Tuning a minibinder against a TRAM domain-containing protein

The target is a TRAM domain-containing protein from Candidatus Saccharibacteria.

Target sequence: MENIILIISSIILIESTYLFWKNINKNSYKKIQNPILVDTSVLIDGRIIDVARSGFIMQPLTIPRSVIGELQYLADQADSEKRSRARHGLDNVSLLQHMPGVEVIILGDGSKADEGVDERLLKLAKQYNGVICTIDYNLNKVAQVESIKVLNINDLAMGLRMAYLPGERINLELTQKGQDASQAVGHLRDGTMVVVENASKMIGREVEVEFIRSLQTAAGKMMFAKVVNNHDDKPRPFKESGFNKNKPHRNNKRTSFNNHQRQKKSRSQDSEQDLINLVNRQD

Starting binder: SKRRKAYKKYRKAAKKAEKLLPNLNKSLRKAMKLYKAMPDDPPEDELKPLLQKAELDAFYVIAYIEASPPNEEYEKLSNELVEIFRAIQEALQ

Predicted starting complex, target first:
């Protein structure tokens, strides 16, 4: 009952946060038969380079001159961080133009979009029966309302889902504390959060981690991992641990020696495992 | 009994979601205050940790709601939080 008041007040705050967030978003426009129109957000992001290099883009990438103009404007007048990202975006245009097997067309729609790049992209997409390539959330939503197809690299990344299996290892920069005071959090390249156990002392560092489990929700996937101790890095006998050859034990490794001591999990770790089981529908 | 233990976990998830909401709201209010103070040049160094905290808290609230007994108001809140979560991630890029 008291909880209804909390929920309602949270909805009000979240609604005002949504309106606030709306004030930060913008951009859109095209001339060729069925073109793929590239937005500034995609060029700044840069993942289009890897997508194109992999051979997944068989149509010409069409970059409106007004998109290039916006990048140039940001490169000259934005704050230091945005200038650097805009210049990176311009470098990515050049990379695409010189990439073997990829055709890039610069569409001469004018060096400036008075109505805004987002509106221009929408108009060009309608005019040339094209699609818009963007990672901008608002442009994506507006295009959907106007029945314009969007190629969103964030959606591609989520659809590909990182196939990191338990036991796989990656280097990860830890940037913040997790829900438990002993946990730290980092992000994979696709934005997926990784919660690393017993790593709070390593926040601010890049550490090697080993994936344990994942948690899937409507918001996406969160990964859980542990820190790899380099001193324990005898090449993990992927399997073996001697389990095969007559090593009937599967868990008698070194550091684990003795150490077969069942480490007591904290109550928060047990709670978190229960959450994972309930959400992933595992009993 | 197993049934009793499962029911307790279910209720605990709802309580966890409710416990996290004030933290999420606090981070969002602070972030909005910073944007309102400098709308033309938001202080990214101060915003980033607030948005990162909100990102984490929003994900856990969504997860705990999904693990909670069915509730129409929770479902509405969760749908809105998914939108906010995506907006936060876009802002952090």

All structures and binding effects described here are computed, not measured.

The first step applies Lys16Asn, Leu28Gly and Phe59Asp to the starting binder, our initial template. Lys16 and Leu28 only graze the target, while Phe59, on helix 3, nestles among the target's Met193, Leu215, Met222 and the loop around Ala219. Together, the mutations are predicted to weaken binding sharply, and the model cannot place the binder reliably. Putting a charge into a greasy pocket is a likely cause, though glycine could also loosen helix 2.

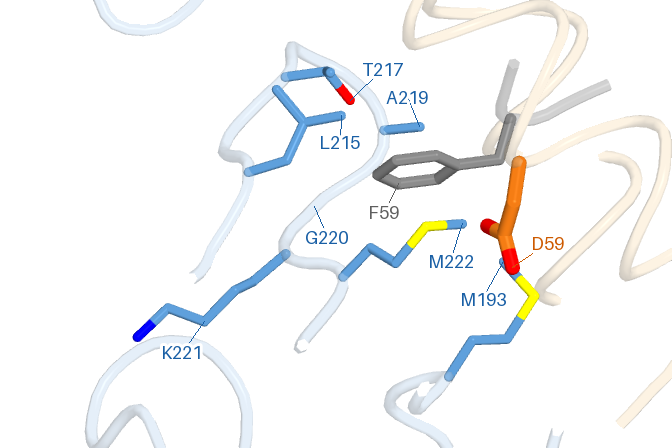
Phe59Asp overlaid on the earlier pose, with the old side chain gray, the new one orange, and target residues including Met193, Leu215 and Met222 blue. In every panel, a dashed line is a polar contact in that particular model; some don't hold up in repeat predictions, and the text doesn't count them.

Next, Leu56Tyr changes a helix 3 residue that rests against the target's Gly178, Val185 and Met193. Predicted binding weakens. Tyrosine keeps those neighbors and adds a hydrogen bond to the backbone of target Gln179, but the binder shifts, suggesting that the larger ring fits only at a cost.

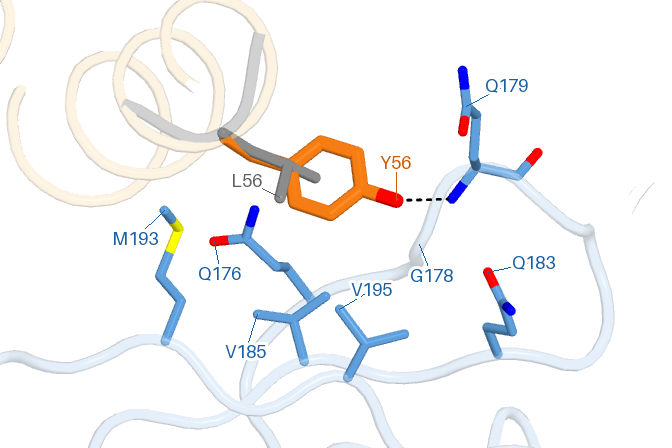
Leu56Tyr beside the target's Gly178, Gln179, Val185 and Met193.

Ile84Val shortens a helix 4 side chain that touches the target's Ile14. This is predicted to weaken binding, and no dependable bound arrangement emerges. Valine offers less hydrophobic surface and suits helices less well, either of which might matter.

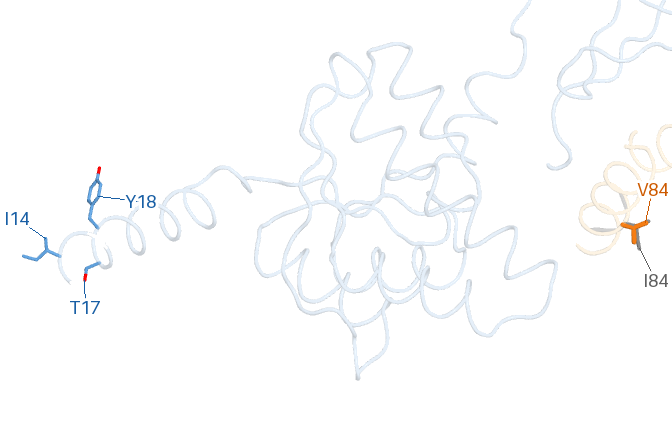
Ile84Val with the target's Ile14, Thr17 and Tyr18.

The next step combines Glu18Tyr, Asn25Asp and Tyr60Phe. The original residues form hydrogen bonds with the target's Asn3, Ser10 and Glu272, respectively. Predicted binding is essentially unchanged, so the template stays. Positions 18 and 25 let go of the target as the binder shifts, while Phe60 still lies against target Gln179, Met222 and Leu275. Those hydrogen bonds seem dispensable, although opposing effects could be canceling out.

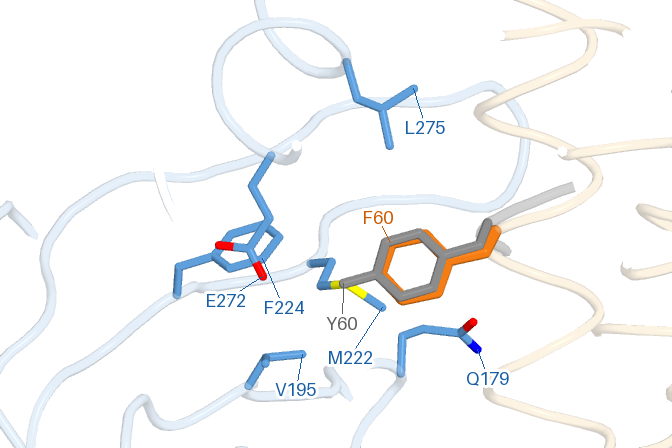
Tyr60Phe among the target's Gln179, Met222, Glu272 and Leu275.

Glu80Ser alters a helix 4 residue that just brushes the target's Ile11 and Ile14. The modelled result is weaker binding. Serine makes no lasting contact, and the binder moves. The contacts explain little, but serine's lower preference for helices may contribute.

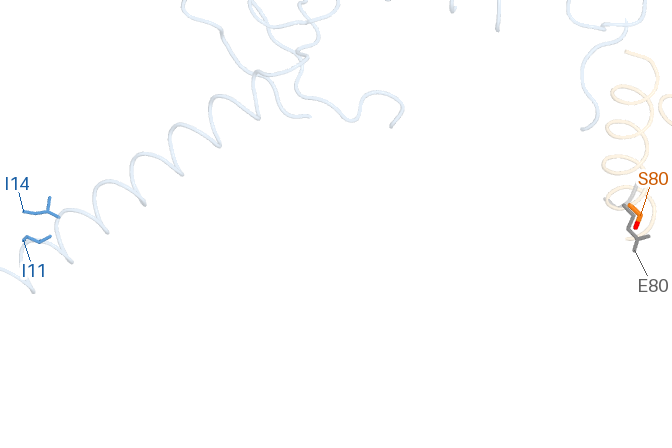
Glu80Ser near the target's Ile11 and Ile14.

Asn71Asp adds a negative charge at a binder loop position that has no stable contact with the target. It is predicted to strengthen binding, and this design becomes the template. Aspartate finds no target partner either, so contacts do not explain the gain. It may steady the turn leading into helix 4.

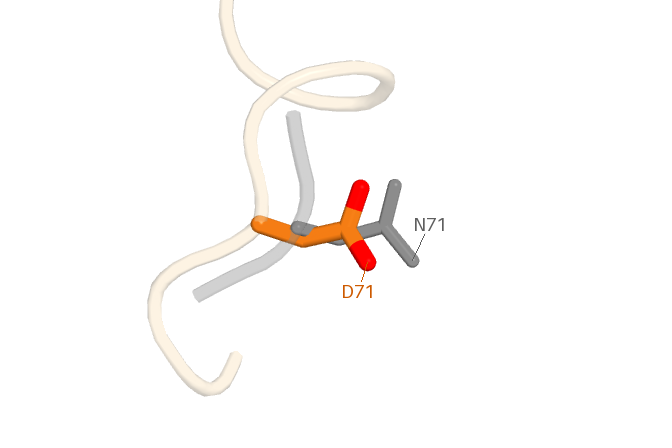
Asn71Asp, with no target residue close enough to draw.

Tyr10Phe, Gln52Thr and Glu66Tyr come next. Tyr10 touches target Leu278, Gln52 meets target Gln176, and Glu66 leans on target Thr217 while hydrogen bonding to the backbone of neighboring Ala218. Binding is predicted to weaken greatly. Phe10 and Thr52 keep their neighbors, though the backbone hydrogen bond at position 52 disappears, and Tyr66 instead meets the target's Val279 and Gln282. Losing the hold on the Ala218 loop is a plausible cause, but no mutation is tested alone.

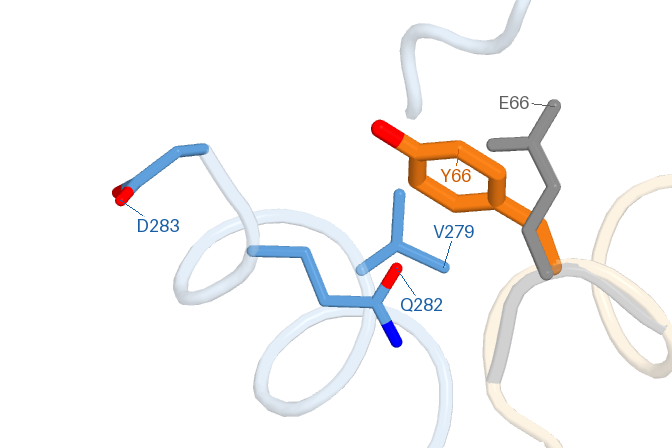
Glu66Tyr by the target's Val279, Gln282 and Asp283, with the old binder overlaid on the new pose.

Arg11Lys in helix 1 is then joined by Ser27Pro and Leu28Phe in helix 2. None of the old residues consistently reaches the target. The trio is predicted to strengthen binding and is carried forward. The new residues also lack steady contacts, but the binder resettles: its Leu21 and Pro22 meet target Glu272 and its Gln52 meets target His187, while its Lys9 and Tyr10 lose contacts. The benefit is probably indirect, perhaps from reshaping the start of helix 2.

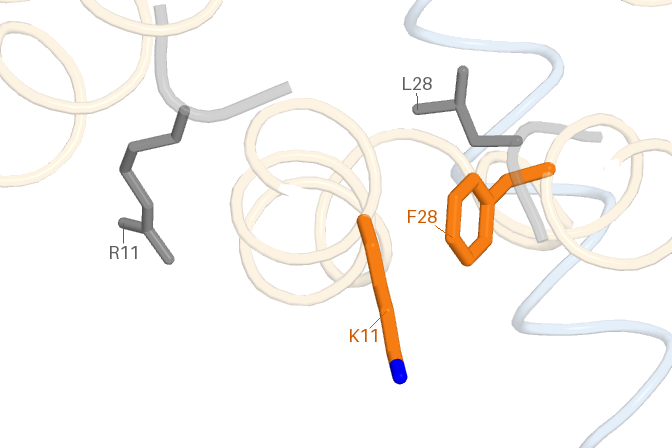
Leu28Phe and Arg11Lys, with the old binder overlaid on the new pose and no target residue near enough to show.

Gln52Glu, Lys76Asp and Ala87Glu each introduce an acid. Gln52 touches the target's His187 and makes a backbone hydrogen bond with its Gln176, while the other two, on helix 4, have no regular partner. Predicted binding drops steeply, leaving the binder's placement uncertain. A charge at position 52 may be unwelcome, or the combined negative charge may be too much.

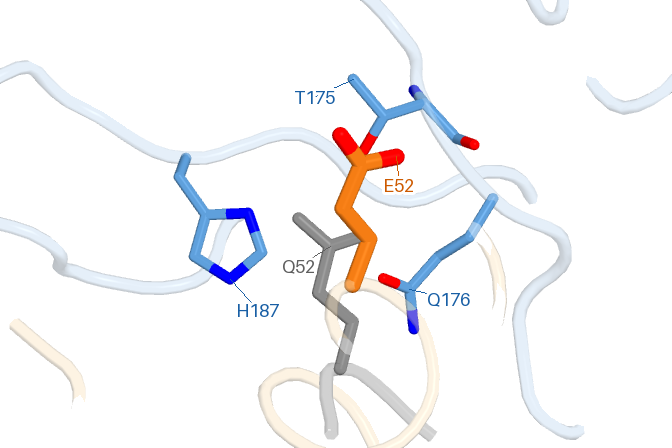
Gln52Glu overlaid on the earlier pose, beside the target's Thr175, Gln176 and His187.

Another step brings Leu21Lys, Phe59Tyr and Tyr60Glu. Leu21 touches target Glu272, Phe59 fills its methionine-lined pocket, and Tyr60 spans the target from Gln179 and Met222 to the helix bearing Leu275. The combination is predicted to weaken binding. Lys21 loses contact, and Glu60 retains only target Gln179 and Leu275. Tyr59 gains hydrogen bonds to the target's Thr217 and nearby backbone, but any benefit may be outweighed by the missing ring at position 60 or the cost of burying a hydroxyl.

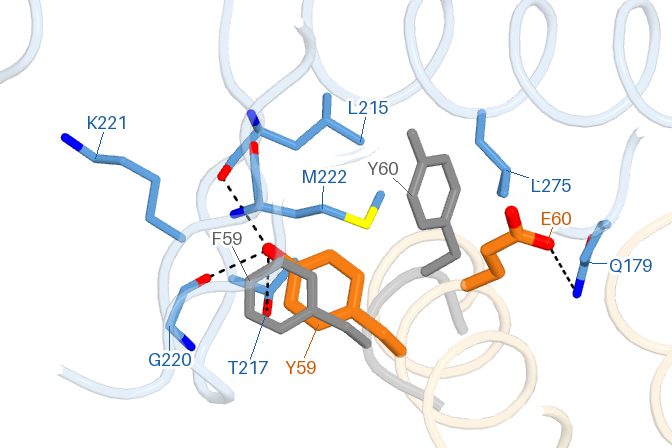
Phe59Tyr and Tyr60Glu with target residues including Gln179, Thr217, Met222 and Leu275.

Asn79Asp changes a helix 4 residue with no persistent target contact. Predicted binding holds about level, and the mutation is not kept. Aspartate likewise stays free of the target, which probably explains why its charge is tolerated.

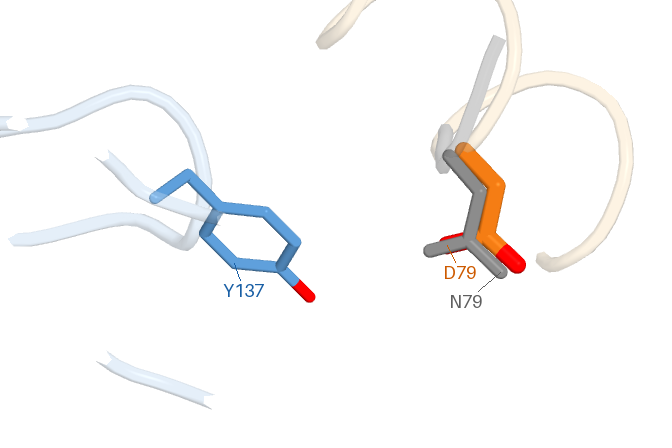
Asn79Asp and the target's Tyr137.

Leu20Ile, Tyr60Leu and Asn79Glu follow. Leu20 skims the target helix around Glu272, Tyr60 lies along that helix and hydrogen bonds to its Asn280, and Asn79 has no steady partner. A large loss of binding is predicted. Ile20 only brushes target Gln179, and Glu79 remains unengaged. Leu60 keeps target Gln179 and Met222 but loses the helix, suggesting that leucine is too short to bridge these surfaces.

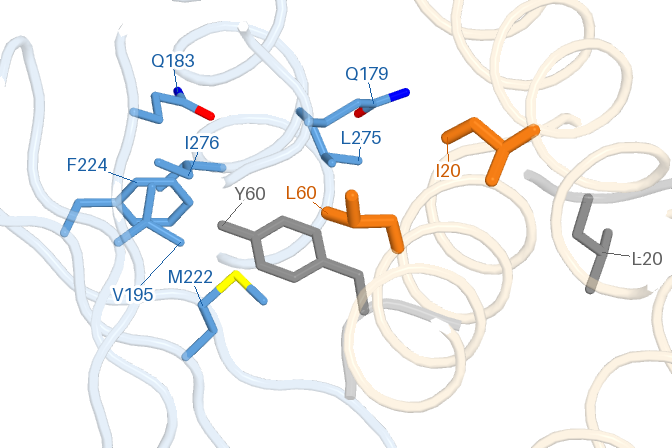
Tyr60Leu and Leu20Ile with target residues including Gln179, Met222, Leu275 and Ile276.

Tyr60Leu then appears with Gln52Tyr and Lys53Thr, all on helix 3. In the template, Tyr60 makes its bridge, Gln52 meets target Gln176 and His187, and Lys53 hydrogen bonds to target Gln179. These mutations are predicted to weaken binding. Tyr52 spreads over the target's Thr175, Gln176 and His187, but Thr53 loses the hydrogen bond and Leu60 holds only target Gln179. This again points to a need for the ring at position 60, without isolating it.

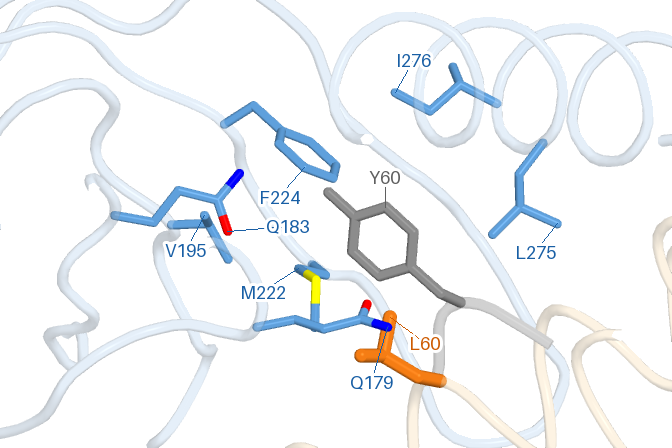
Tyr60Leu shown with the target's Gln179, Met222, Phe224 and Leu275.

Pro22Tyr, Asn79Gly and Arg86Glu alter a loop and helix 4. Pro22 touches target Glu272, Asn79 has no lasting contact, and Arg86 hydrogen bonds to the backbone of target Ala218. Modelled binding is much weaker, and the binder sits in a different orientation. Tyr22 now meets target Leu6, while Gly79 and Glu86 hold nothing steadily. Glutamate cannot replace arginine as a hydrogen bond donor, and glycine may destabilize the helix, so several causes are possible.

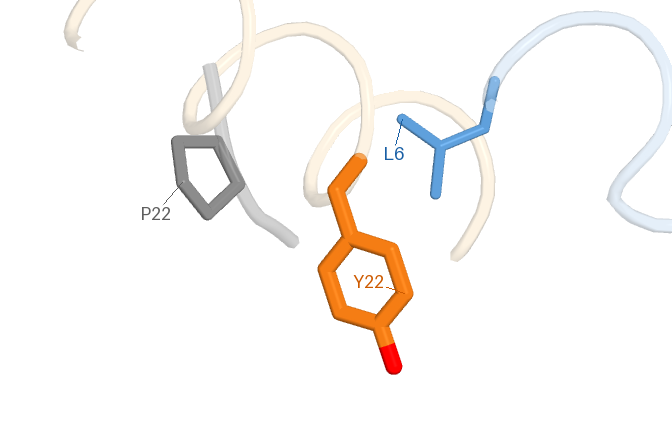
Pro22Tyr beside the target's Leu6, with the old binder overlaid on the new pose.

Ile62Ala trims a helix 3 side chain in glancing contact with the target's Thr217 and Ala219. It is predicted to strengthen binding and joins the template. Ala62 has no regular contact, but the binder shifts: its Pro27 and Lys30 reach target Gln179, its Gln52 leans on target Gln176 instead of His187, and its Leu21 and Pro22 leave target Glu272. A small, helix-friendly residue may let the surrounding surface settle more comfortably.

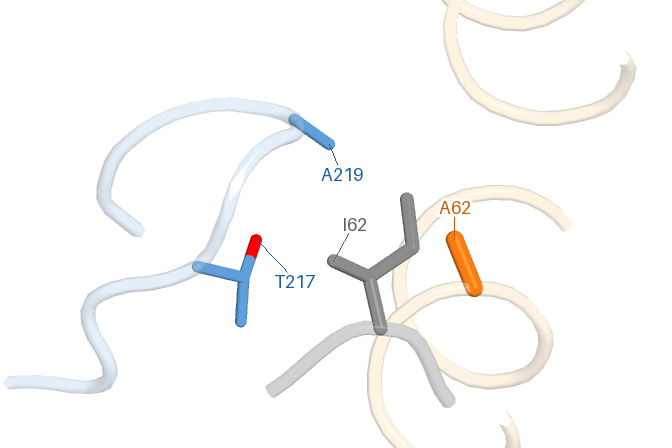
Ile62Ala near the target's Thr217 and Ala219.

The best design overall carries Arg11Lys, Ser27Pro, Leu28Phe, Ile62Ala and Asn71Asp, and is predicted to bind far more strongly than the starting binder.

Final sequence: SKRRKAYKKYKKAAKKAEKLLPNLNKPFRKAMKLYKAMPDDPPEDELKPLLQKAELDAFYVAAYIEASPPDEEYEKLSNELVEIFRAIQEALQ

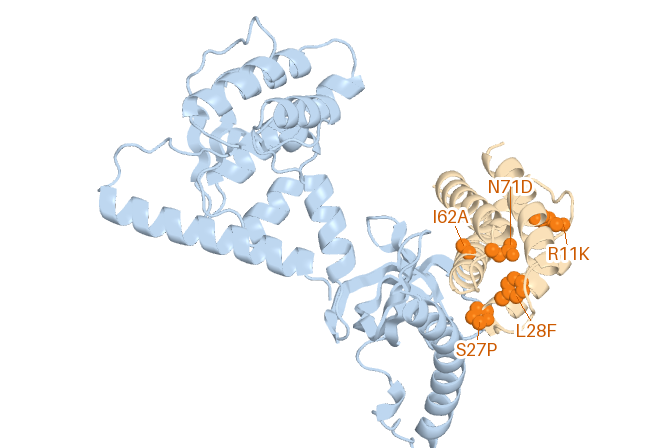
The final complex, with the target pale blue, the binder pale orange and the side chains that differ from the start as orange spheres.

For this target, the predictions favor an interface centered on binder helix 3. Phe59 supplies a hydrophobic ring for the pocket lined by target Met193, Leu215 and Met222, with a moderately sized Leu56 alongside. Position 60 appears to need an aromatic ring, tyrosine or probably phenylalanine, to link target Met222 and Leu275. The binder's Ala63, Tyr64 and Ala67 extend the contact along that target helix, and its Val82 and Phe85 add hydrophobic support from helix 4.

Polar residues line the rim in the final model. The binder's Gln52, Glu55 and Asp57 engage the target's Gln176, His187 and Gln179, its Glu66 hydrogen bonds to the backbone of target Ala218, and its Lys30 forms a salt bridge with target Asp180.

The predictions disfavor tyrosine at binder position 56, serine at 80 and valine at 84. They also disfavor combinations that put a charge at 59, remove the ring at 60, or replace Gln52 or Glu66. What they favor is keeping the central contacts intact, using a small side chain at 62, and adjusting nearby loops and helix ends that may influence how the binder sits.